The target is an FAD-binding FR-type domain-containing protein from Agrococcus.

Target sequence: MAGPERVAAVAPRFIELEVLDNQQVSPHIRRVTLGGDEVSAMTPQGFDQWFRFFMRREGQEALRVPKSPSTWFPQYLAMREQHRPWIRNYTVRDFRLDAGELDIDIVCHEDPGPGAAWAMAAERGERAVLLDEGLLYNDDGLEGEILMVGDESVLPAVAGVCGSLEDDARGTVVLEIGHRDDIQEFRRPAGVDIRWVERGSLREGQAALEELRGMRMPEEFGYAYAAGEQQLATGARRHLVRDRGIDKRRITFTGYWKLGKAYVS

Starting nanobody, numbered sequentially rather than by an antibody scheme: QVQLVESGGGLVQPGGSLRLSCAASGFTISKSIMTWVRQAPGKGPEWIAVIYPDGDTYRTDSTKGRFTISRDNAKNTLYLQMTSLKPEDTALYYCAKIHWYNNDIDYRGPGTQVTVSS

Here is the predicted structure of the unmutated complex.
């Protein structure tokens, strides 16, 4: 059996939201603050809490979502194209339950995909829907140092994990970024070191993998989390298992996205 | 290495039946979301059916219940049972593994041609 199990969302349901604020927090990152009466139905779980995010496509009169959370994907496939929402996954960047507010960070490039385009256009009052998916992060009580590896799409997960770890936690985070001006500051245990790695002219994920391959592993390894672009996540896991002898049951890994287009044909 | 290989296509007369197979290697289909997709000449891809790890299945209304997805976990093989075939079912049929996180096609096979002609 591969890796630790996911942590389930607490009472998952569709949660209706509206945009309360939309800030460009760095050259390529927008932070969207979401709120509404239903936010209190979502249980904060910290760490890398993530969700499916349903957005209205430009030109649609209203946002329409599947009716059932458990079967949303086949219902989505059955929707007429003109009624289909954009669907993207995002990680909770901050959750202020007392204020009924939720922040998400969206990476925005010069040629934006649907989620980035939505973020660039969304104004206060724009409607959205989320479906809570719980956590991927699960150290399962494993003792020892943590290791996280990812690209800028994983920055919110790193921030959430660092904010949720015990104060005496120790570990290393390898984060690949394309632009130094997008580096963020966030609370973390003093024993958790963040190694920001510039992509430069290298392929997506390559700089982070080279950093990982060259680093000294801790004497007491505990748990690893590898995510971001698919080849980065799988490459990190492969290195840890094959070259470092790490038990695959101590590694959570998944591709958040994949460089290039997914074939449907 | 992940691999999906379809078989069972061919030429069939209207009203006939076919069973398509998709042999999977490099991953466990019973732990994956698996789907059948078809693409007719000059048209975009059309999903046909999906099966979830728990065994639940869903299928497109456009085939009016004539196509059924199933799997054999011991053989790591996915199936599409097609009945009452019509000329409009002529297409390349391929199986695919759906990535559980982003719901995109993770891996797909090269497909098997189904041609329904009198």
């Amino acid at each position: 059996m591969a890796g630790p199990e996911r942590v389930a969302a607490v009472a998952p349901r569709f949660i209706e939201l509206e945009v309360l604020d939309n800030q460009q927090v760095s050259p390529h990152i927008r932070r969207v603050t979401l709120g509404g009466d239903e936010v209190s139905a979502m249980t904060p779980q910290g760490f890398d809490q993530w969700f499916r995010f349903f957005m209205r496509r430009e030109g649609q009169e209203a946002l329409r979502v599947p009716k059932s959370p458990s079967t949303w994907f086949p219902q989505y496939l059955a929707m007429r194209e003109q009624h289909r929402p954009w669907i993207r996954n995002y990680t909770v960047r901050d959750f202020r339950l007392d204020a009924g507010e939720l922040d998400i960070d969206i990476v925005c490039h010069e040629d934006p995909g649907p989620g980035a385009a939505w973020a660039m256009a969304a104004e206060r009052g724009e409607r959205a829907v989320l479906l809570d998916e719980g956590l991927l992060y699960n150290d399962d009580g494993l003792e020892g140092e943590i290791l996280m590896v990812g690209d800028e799409s994983v920055l919110p997960a790193v921030a959430g994990v660092c904010g949720s770890l015990e104060d005496d936690a120790r570990g290393t985070v390898v984060l690949e970024i394309g632009h130094r001006d997008d580096i963020q500051e966030f609370r973390r245990p003093a024993g958790v070191d963040i190694r920001w790695v510039e992509r430069g002219s290298l392929r997506e994920g390559q700089a982070a993998l080279e950093e990982l391959r060259g680093m000294r592993m801790p004497e007491e390894f505990g748990y690893a989390y590898a995510a971001g672009e698919q080849q980065l996540a799988t490459g990190a896991r492969r290195h840890l298992v094959r070259d470092r002898g790490i038990d695959k049951r101590r590694i959570t890994f998944t591709g958040y996205w994949k460089l290039g287009k997914a074939y449907v044909s | 290495q992940v691999q999906l290989v379809e078989s069972g296509g061919g030429l069939v007369q209207p009203g006939g039946s076919l069973r398509l197979s998709c042999a999977a290697s490099g991953f466990t289909i019973s732990k994956s979301i698996m789907t059948w997709v078809r693409q007719a000449p000059g048209k975009g891809p059309e999903w046909i059916a999906v099966i979830y790890p728990d065994g639940d299945t869903y299928r497109t209304d456009s085939t009016k219940g004539r196509f059924t997805i199933s799997r054999d976990n011991a053989k790591n093989t996915l199936y599409l049972q097609m009945t009452s075939l019509k000329p409009e079912d002529t297409a390349l049929y391929y199986c695919a593994k759906i990535h559980w996180y982003n719901n995109d096609i993770d891996y797909r096979g090269p497909g098997t041609q189904v041609t329904v002609s009198s």

All structures and binding effects described here come from computation, not measurement.

## Variant 1: Y101F

Following Y101F, the complex shows essentially unchanged predicted binding. The binder's Tyr101, in CDR3, lies against target Trp50, Asn89, Leu136 and Tyr256, while its backbone forms hydrogen bonds to target Arg52 and Asn89. Phenylalanine preserves all of this and also meets target Thr254, which suggests that the hydroxyl contributes little. The starting design remains the incumbent, the best design so far and the basis for the next variant.

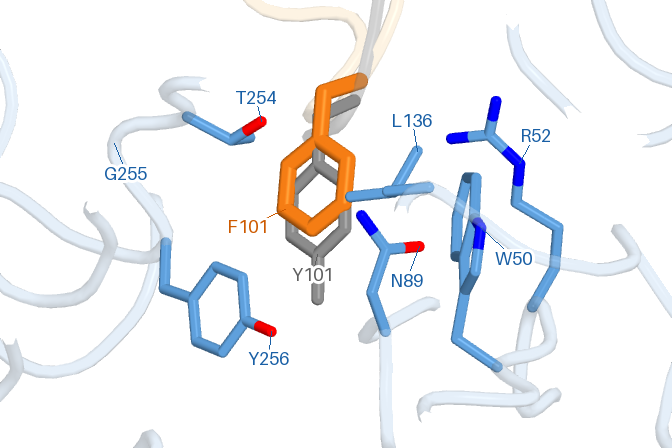
Y101F is shown among target residues including Trp50, Leu136 and Tyr256, with the old side chain gray, the new one orange and the target's residues blue. Dashes in these pictures mark polar contacts in a single prediction; the text counts only contacts that most of the models share.

## Variant 2: D106E

In the D106E variant, predicted recognition of the target is about the same. Neither aspartate nor the longer glutamate makes lasting contact from this CDR3 position, and the charge is conserved. Elsewhere, binder Tyr101 picks up target Thr254 without evident benefit. The replacement is not kept.

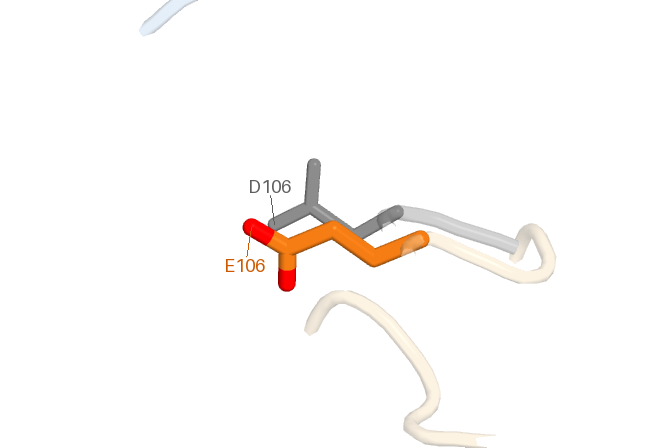
D106E is shown with no target residue near enough to be drawn.

## Variant 3: Y58K

The verdict on Y58K is greatly reduced predicted binding. In the incumbent, Tyr58 of CDR2 rests against target Thr71 and Pro74; with lysine, the binder cannot be placed reliably on the target. An aromatic face is a good partner for a proline ring, and a flexible, charged chain probably cannot supply the same flat surface. Tyr58 stays.

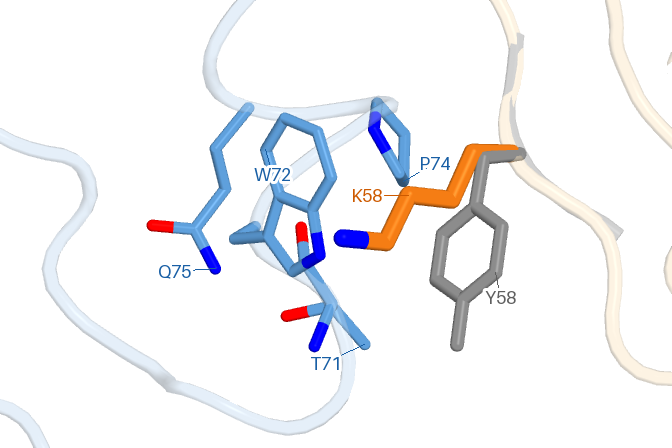
Y58K is laid onto the earlier design's pose beside target Thr71, Trp72, Pro74 and Gln75.

## Variant 4: N103D

Adding N103D to the binder is expected to make binding weaker. Asn103, in CDR3, hydrogen-bonds to target Arg52 and lies against target Trp72 and Phe73. Aspartate keeps these neighbors and forms a salt bridge with the arginine. That pairing may not repay the cost of stripping water from a carboxylate and holding it beside electron-rich aromatic rings. The incumbent stands.

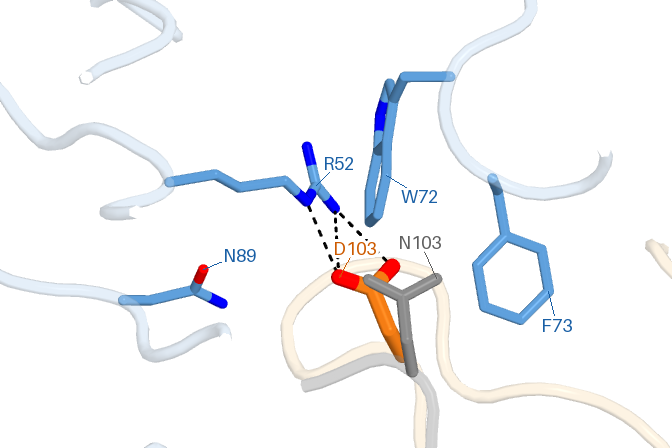
N103D is shown with target Arg52, Trp72, Phe73 and Asn89.

## Variant 5: N103R

Following N103R, the modelled complex shows improved binding. The binder's new arginine gives up the hydrogen bond to target Arg52 and lies against that residue despite their like charges, while keeping contact with target Trp72 and Phe73. A long chain ending in a flat cation suits aromatic neighbors, which may outweigh the repulsion. A salt bridge also appears between binder Asp104 and target Lys261 and could contribute. This variant becomes the incumbent.

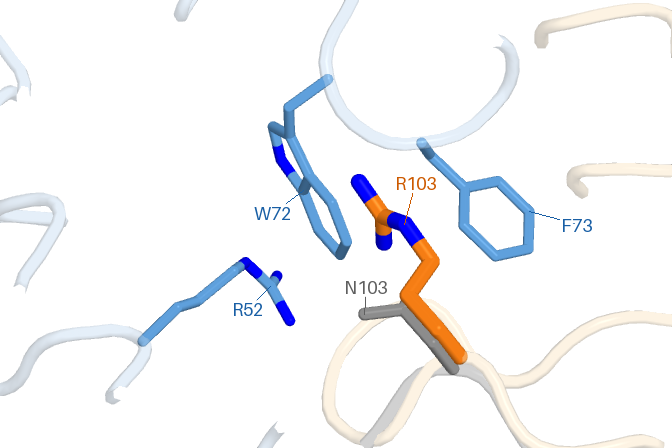
N103R is shown beside target Arg52, Trp72 and Phe73.

## Variant 6: Y101T

In the Y101T variant, recognition of the target is predicted to be far poorer. The binder's Tyr101 occupies a site lined by target Trp50, Asn89, Leu136 and Tyr256, and with threonine no dependable binding geometry emerges. Since phenylalanine is tolerated, the likely loss is the ring, whose space a short, branched side chain cannot fill. Tyr101 is retained.

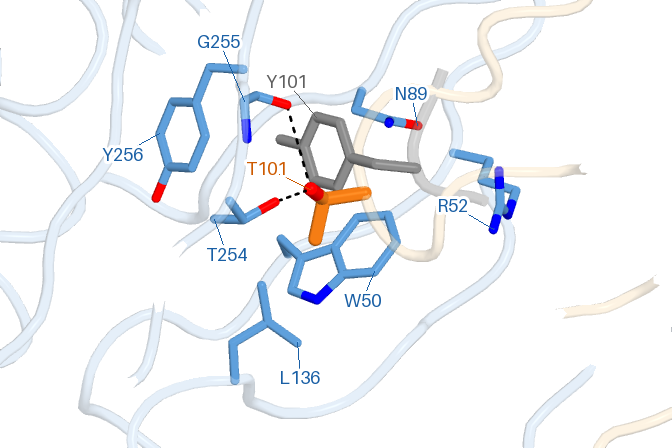
Y101T is shown among target residues including Trp50, Asn89, Leu136 and Tyr256.

## Variant 7: Y52F+N102D+R103Q

The computed verdict on Y52F+N102D+R103Q is sharply reduced binding. In the binder's CDR2, Phe52 keeps the tyrosine's contact with target Pro74 and adds Phe73. In CDR3, Asn102 only grazes target Asn89, Gly255 and Tyr256, whereas aspartate forms a salt bridge with target Lys261. Binder Gln103 exchanges the like-charge pairing with target Arg52 for a hydrogen bond and stays against Trp72 and Phe73.

These seemingly favorable contacts do not explain the loss, and no single replacement can be blamed. None is carried forward.

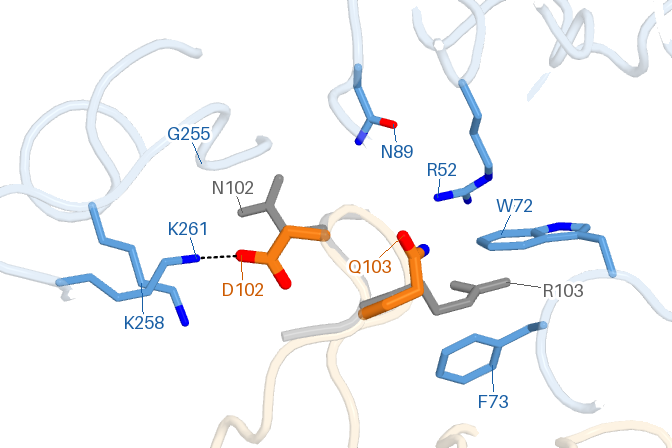
R103Q and N102D are shown with target residues including Arg52, Trp72, Phe73 and Lys261.

## Variant 8: Y58R

Adding Y58R to the binder should, by prediction, make binding much weaker. The tyrosine ring that covers target Thr71 and Pro74 is removed, and the binder's placement becomes uncertain. Arginine fares as lysine does, suggesting that even a planar cation is a poor substitute for an aromatic ring on this uncharged patch. The incumbent is unchanged.

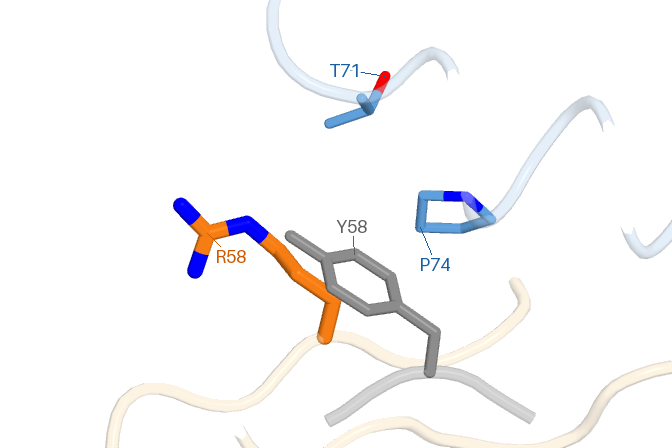
Y58R is shown beside target Thr71 and Pro74.

## Variant 9: N102T

Following N102T, the complex shows improved predicted binding. Like the asparagine before it, binder Thr102 only brushes target Asn89, Gly255 and Tyr256, now with equally faint contact to Arg52 and Tyr263. Binder Asp104 meanwhile loses its packing and salt bridge with target Lys261. The contacts offer no clear reason for the gain, although a beta-branched residue might steady the CDR3 loop. The new incumbent carries N102T+N103R.

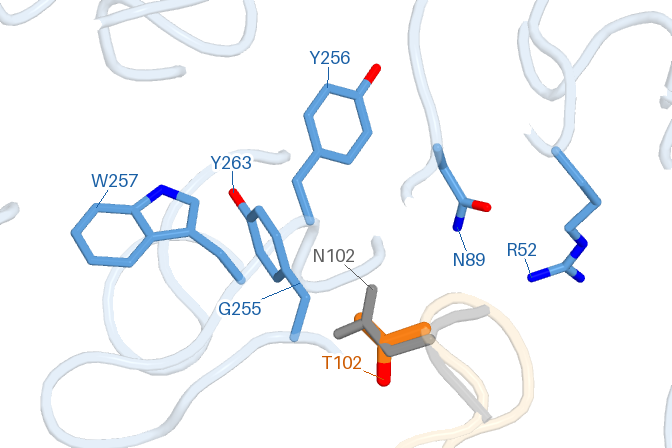
N102T is shown with target residues including Arg52, Asn89, Tyr256 and Tyr263.

## Variant 10: Y101F

In the Y101F variant of this new incumbent, predicted recognition is intact but no better. Either ring contacts target Trp50, Asn89, Leu136, Thr254 and Tyr256, and the backbone hydrogen bonds to target Arg52 and Asn89 persist. Next door, binder Trp100 loses touch with target Trp50 at no apparent cost. The hydroxyl again seems dispensable, and the incumbent stays as it is.

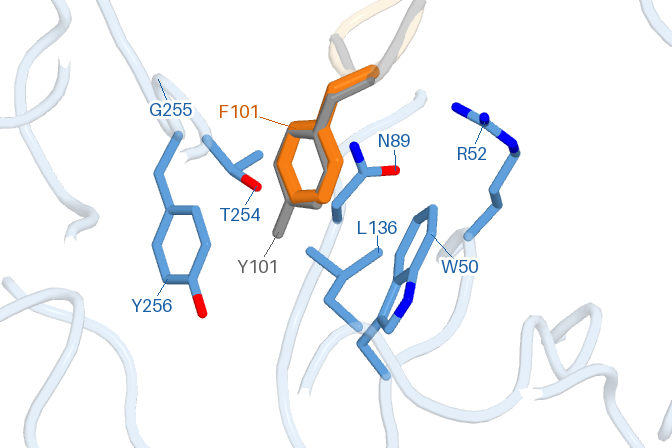
Y101F is shown among target residues including Trp50, Leu136, Thr254 and Tyr256.

## Variant 11: Y52R

The verdict on Y52R is reduced binding in the prediction. The binder's Tyr52 leans on target Pro74, whereas arginine at this position hydrogen-bonds to the backbone of target Ser70. Trading ring packing for a polar bond is plausibly a poor exchange, since water competes for the bond and a long side chain must be held still to make it. Tyr52 stays.

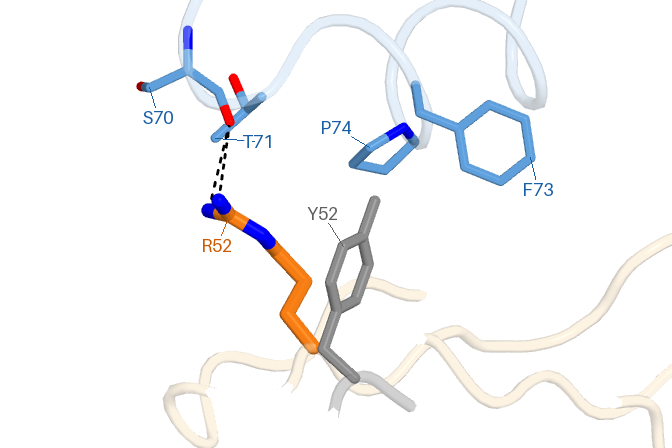
Y52R is shown with target Ser70, Thr71, Phe73 and Pro74.

## Variant 12: D104P

Adding D104P to the binder is expected to weaken binding greatly. Asp104, in CDR3, lies against target Tyr263 in the incumbent, but the proline variant has no trustworthy bound arrangement. Proline restricts the backbone and lacks an amide hydrogen, so it may distort the loop that presents the binder's residues 100 to 103. Loss of the aspartate itself could also matter. The replacement is dropped.

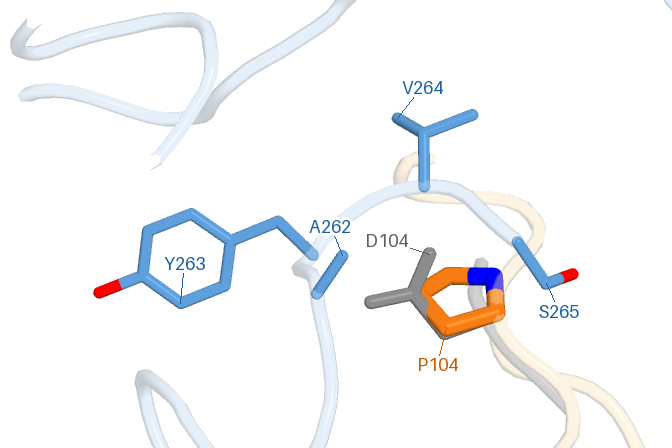
D104P is laid onto the earlier design's pose near target Ala262, Tyr263, Val264 and Ser265.

## Variant 13: Y101F+R103Y+D106E

Following Y101F+R103Y+D106E, the modelled complex shows impaired binding. Binder Phe101 reproduces the tyrosine's contacts. Binder Tyr103 removes the like-charge pairing and lies against target Arg52, Trp72 and Phe73. At binder position 106, glancing contact shifts from target Lys258 and Lys261 to Gln230. Because Y101F and D106E are each neutral alone, suspicion falls on losing the arginine, though this variant does not isolate it. The incumbent holds.

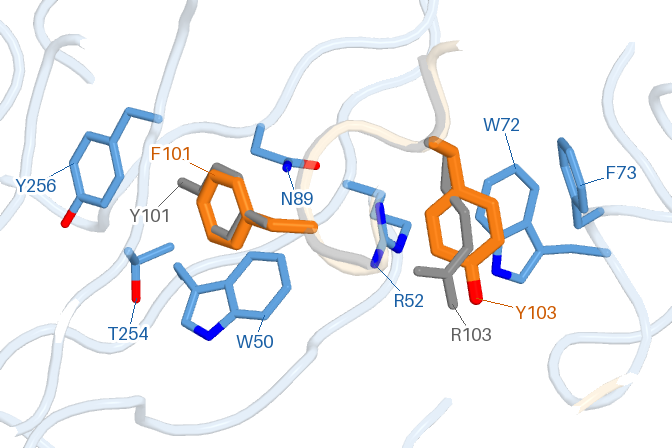
Y101F and R103Y are shown with target residues including Trp50, Arg52, Trp72, Phe73 and Tyr256.

## Variant 14: R103W

In the R103W variant, computed recognition of the target is far poorer. Tryptophan contacts target Trp72 and Phe73 as the binder's arginine does, and it meets target Arg52 without charge repulsion. The contacts alone therefore do not account for the drop. One inference is that this site prefers a slender, flexible cation to a bulky, rigid ring. Arg103 is kept.

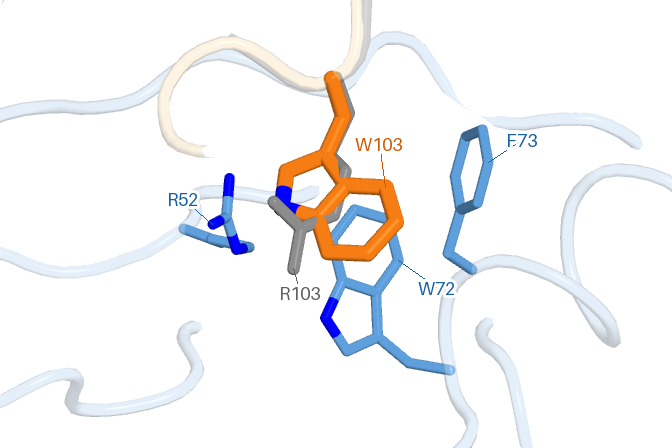
R103W is shown beside target Arg52, Trp72 and Phe73.

## Variant 15: H99L

The predicted verdict on H99L is severely reduced binding. His99, in the incumbent's CDR3, forms a hydrogen bond with target Gln230, which sits in a helix. Leucine has no polar side-chain atom to continue that bond, and the variant's position on the target is left in doubt. The lost bond is a plausible cause, though histidine may also help shape the loop. His99 remains.

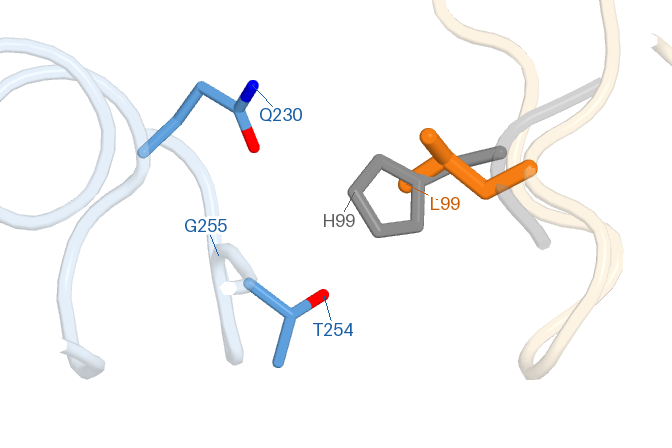
H99L is laid onto the earlier design's pose beside target Gln230, Thr254 and Gly255.

## Variant 16: D56K+Y101F+D106E

Adding D56K+Y101F+D106E to the binder is predicted to make binding tighter. Position 56, in CDR2, makes no persistent target contact as either aspartate or lysine. Binder Phe101 retains the tyrosine's packing and backbone hydrogen bonds, and Glu106 skims target Gln230 and Lys258 where aspartate skims Lys258 and Lys261. Binder Trp100 loses its contact with target Arg6.

These contacts leave the gain unexplained. The charge reversal at position 56 might act at a distance, but it is never tested alone, so the credit belongs to the combination. All three replacements are carried forward.

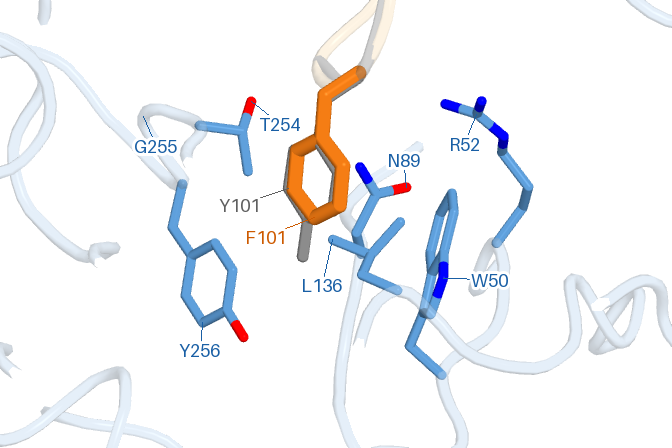
Y101F is shown with target residues including Trp50, Arg52, Asn89 and Tyr256.

## The resulting design

The best design overall carries D56K+Y101F+N102T+N103R+D106E. Its predicted binding is far better than that of the starting nanobody, and its interface is modelled with confidence.

Final sequence: QVQLVESGGGLVQPGGSLRLSCAASGFTISKSIMTWVRQAPGKGPEWIAVIYPDGKTYRTDSTKGRFTISRDNAKNTLYLQMTSLKPEDTALYYCAKIHWFTRDIEYRGPGTQVTVSS

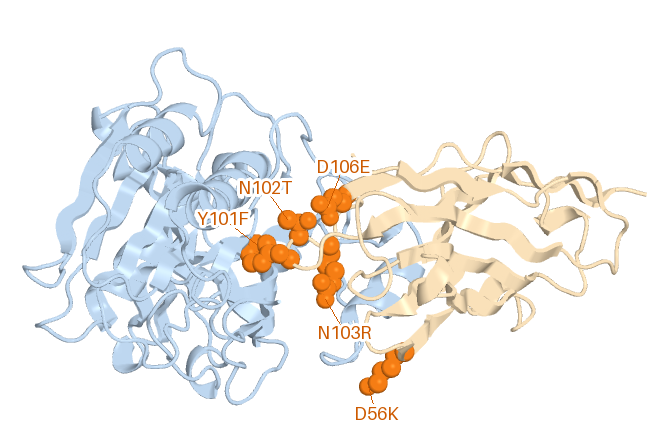
The whole final complex is shown with the target pale blue, the binder pale orange and the side chains that differ from the start as orange spheres.

## What the target wants from a binder

The predictions favor an interface led by CDR3. Binder position 101 calls for an aromatic ring, tyrosine or phenylalanine, among target Trp50, Leu136 and Tyr256, with its backbone bonded to target Arg52 and Asn89. Histidine is favored over leucine at 99, where it bonds to target Gln230, and threonine over asparagine at 102. At 103, arginine is the best residue tried against target Trp72 and Phe73, despite the nearby positive charge.

Outside CDR3, the predictions favor keeping the ring of Tyr58 on target Thr71 and Pro74. They also prefer tyrosine to arginine at binder position 52, although it is not among the final design's main contacts. Other binder residues support the interface but are never varied: framework Trp47 against target Pro74, Leu77 and Ala78, Ile98 against target Phe73, and Trp100 against target Trp50, Leu136 and Thr254, with a hydrogen bond to the last.

The changes to avoid are lysine or arginine at binder position 58, loss of the ring at 101, aspartate or tryptophan at 103, and proline at 104. Simple charge matching is a poor guide here: the variants that introduce an aspartate to form a salt bridge both lose predicted binding, while the one that sets arginine beside arginine gains it.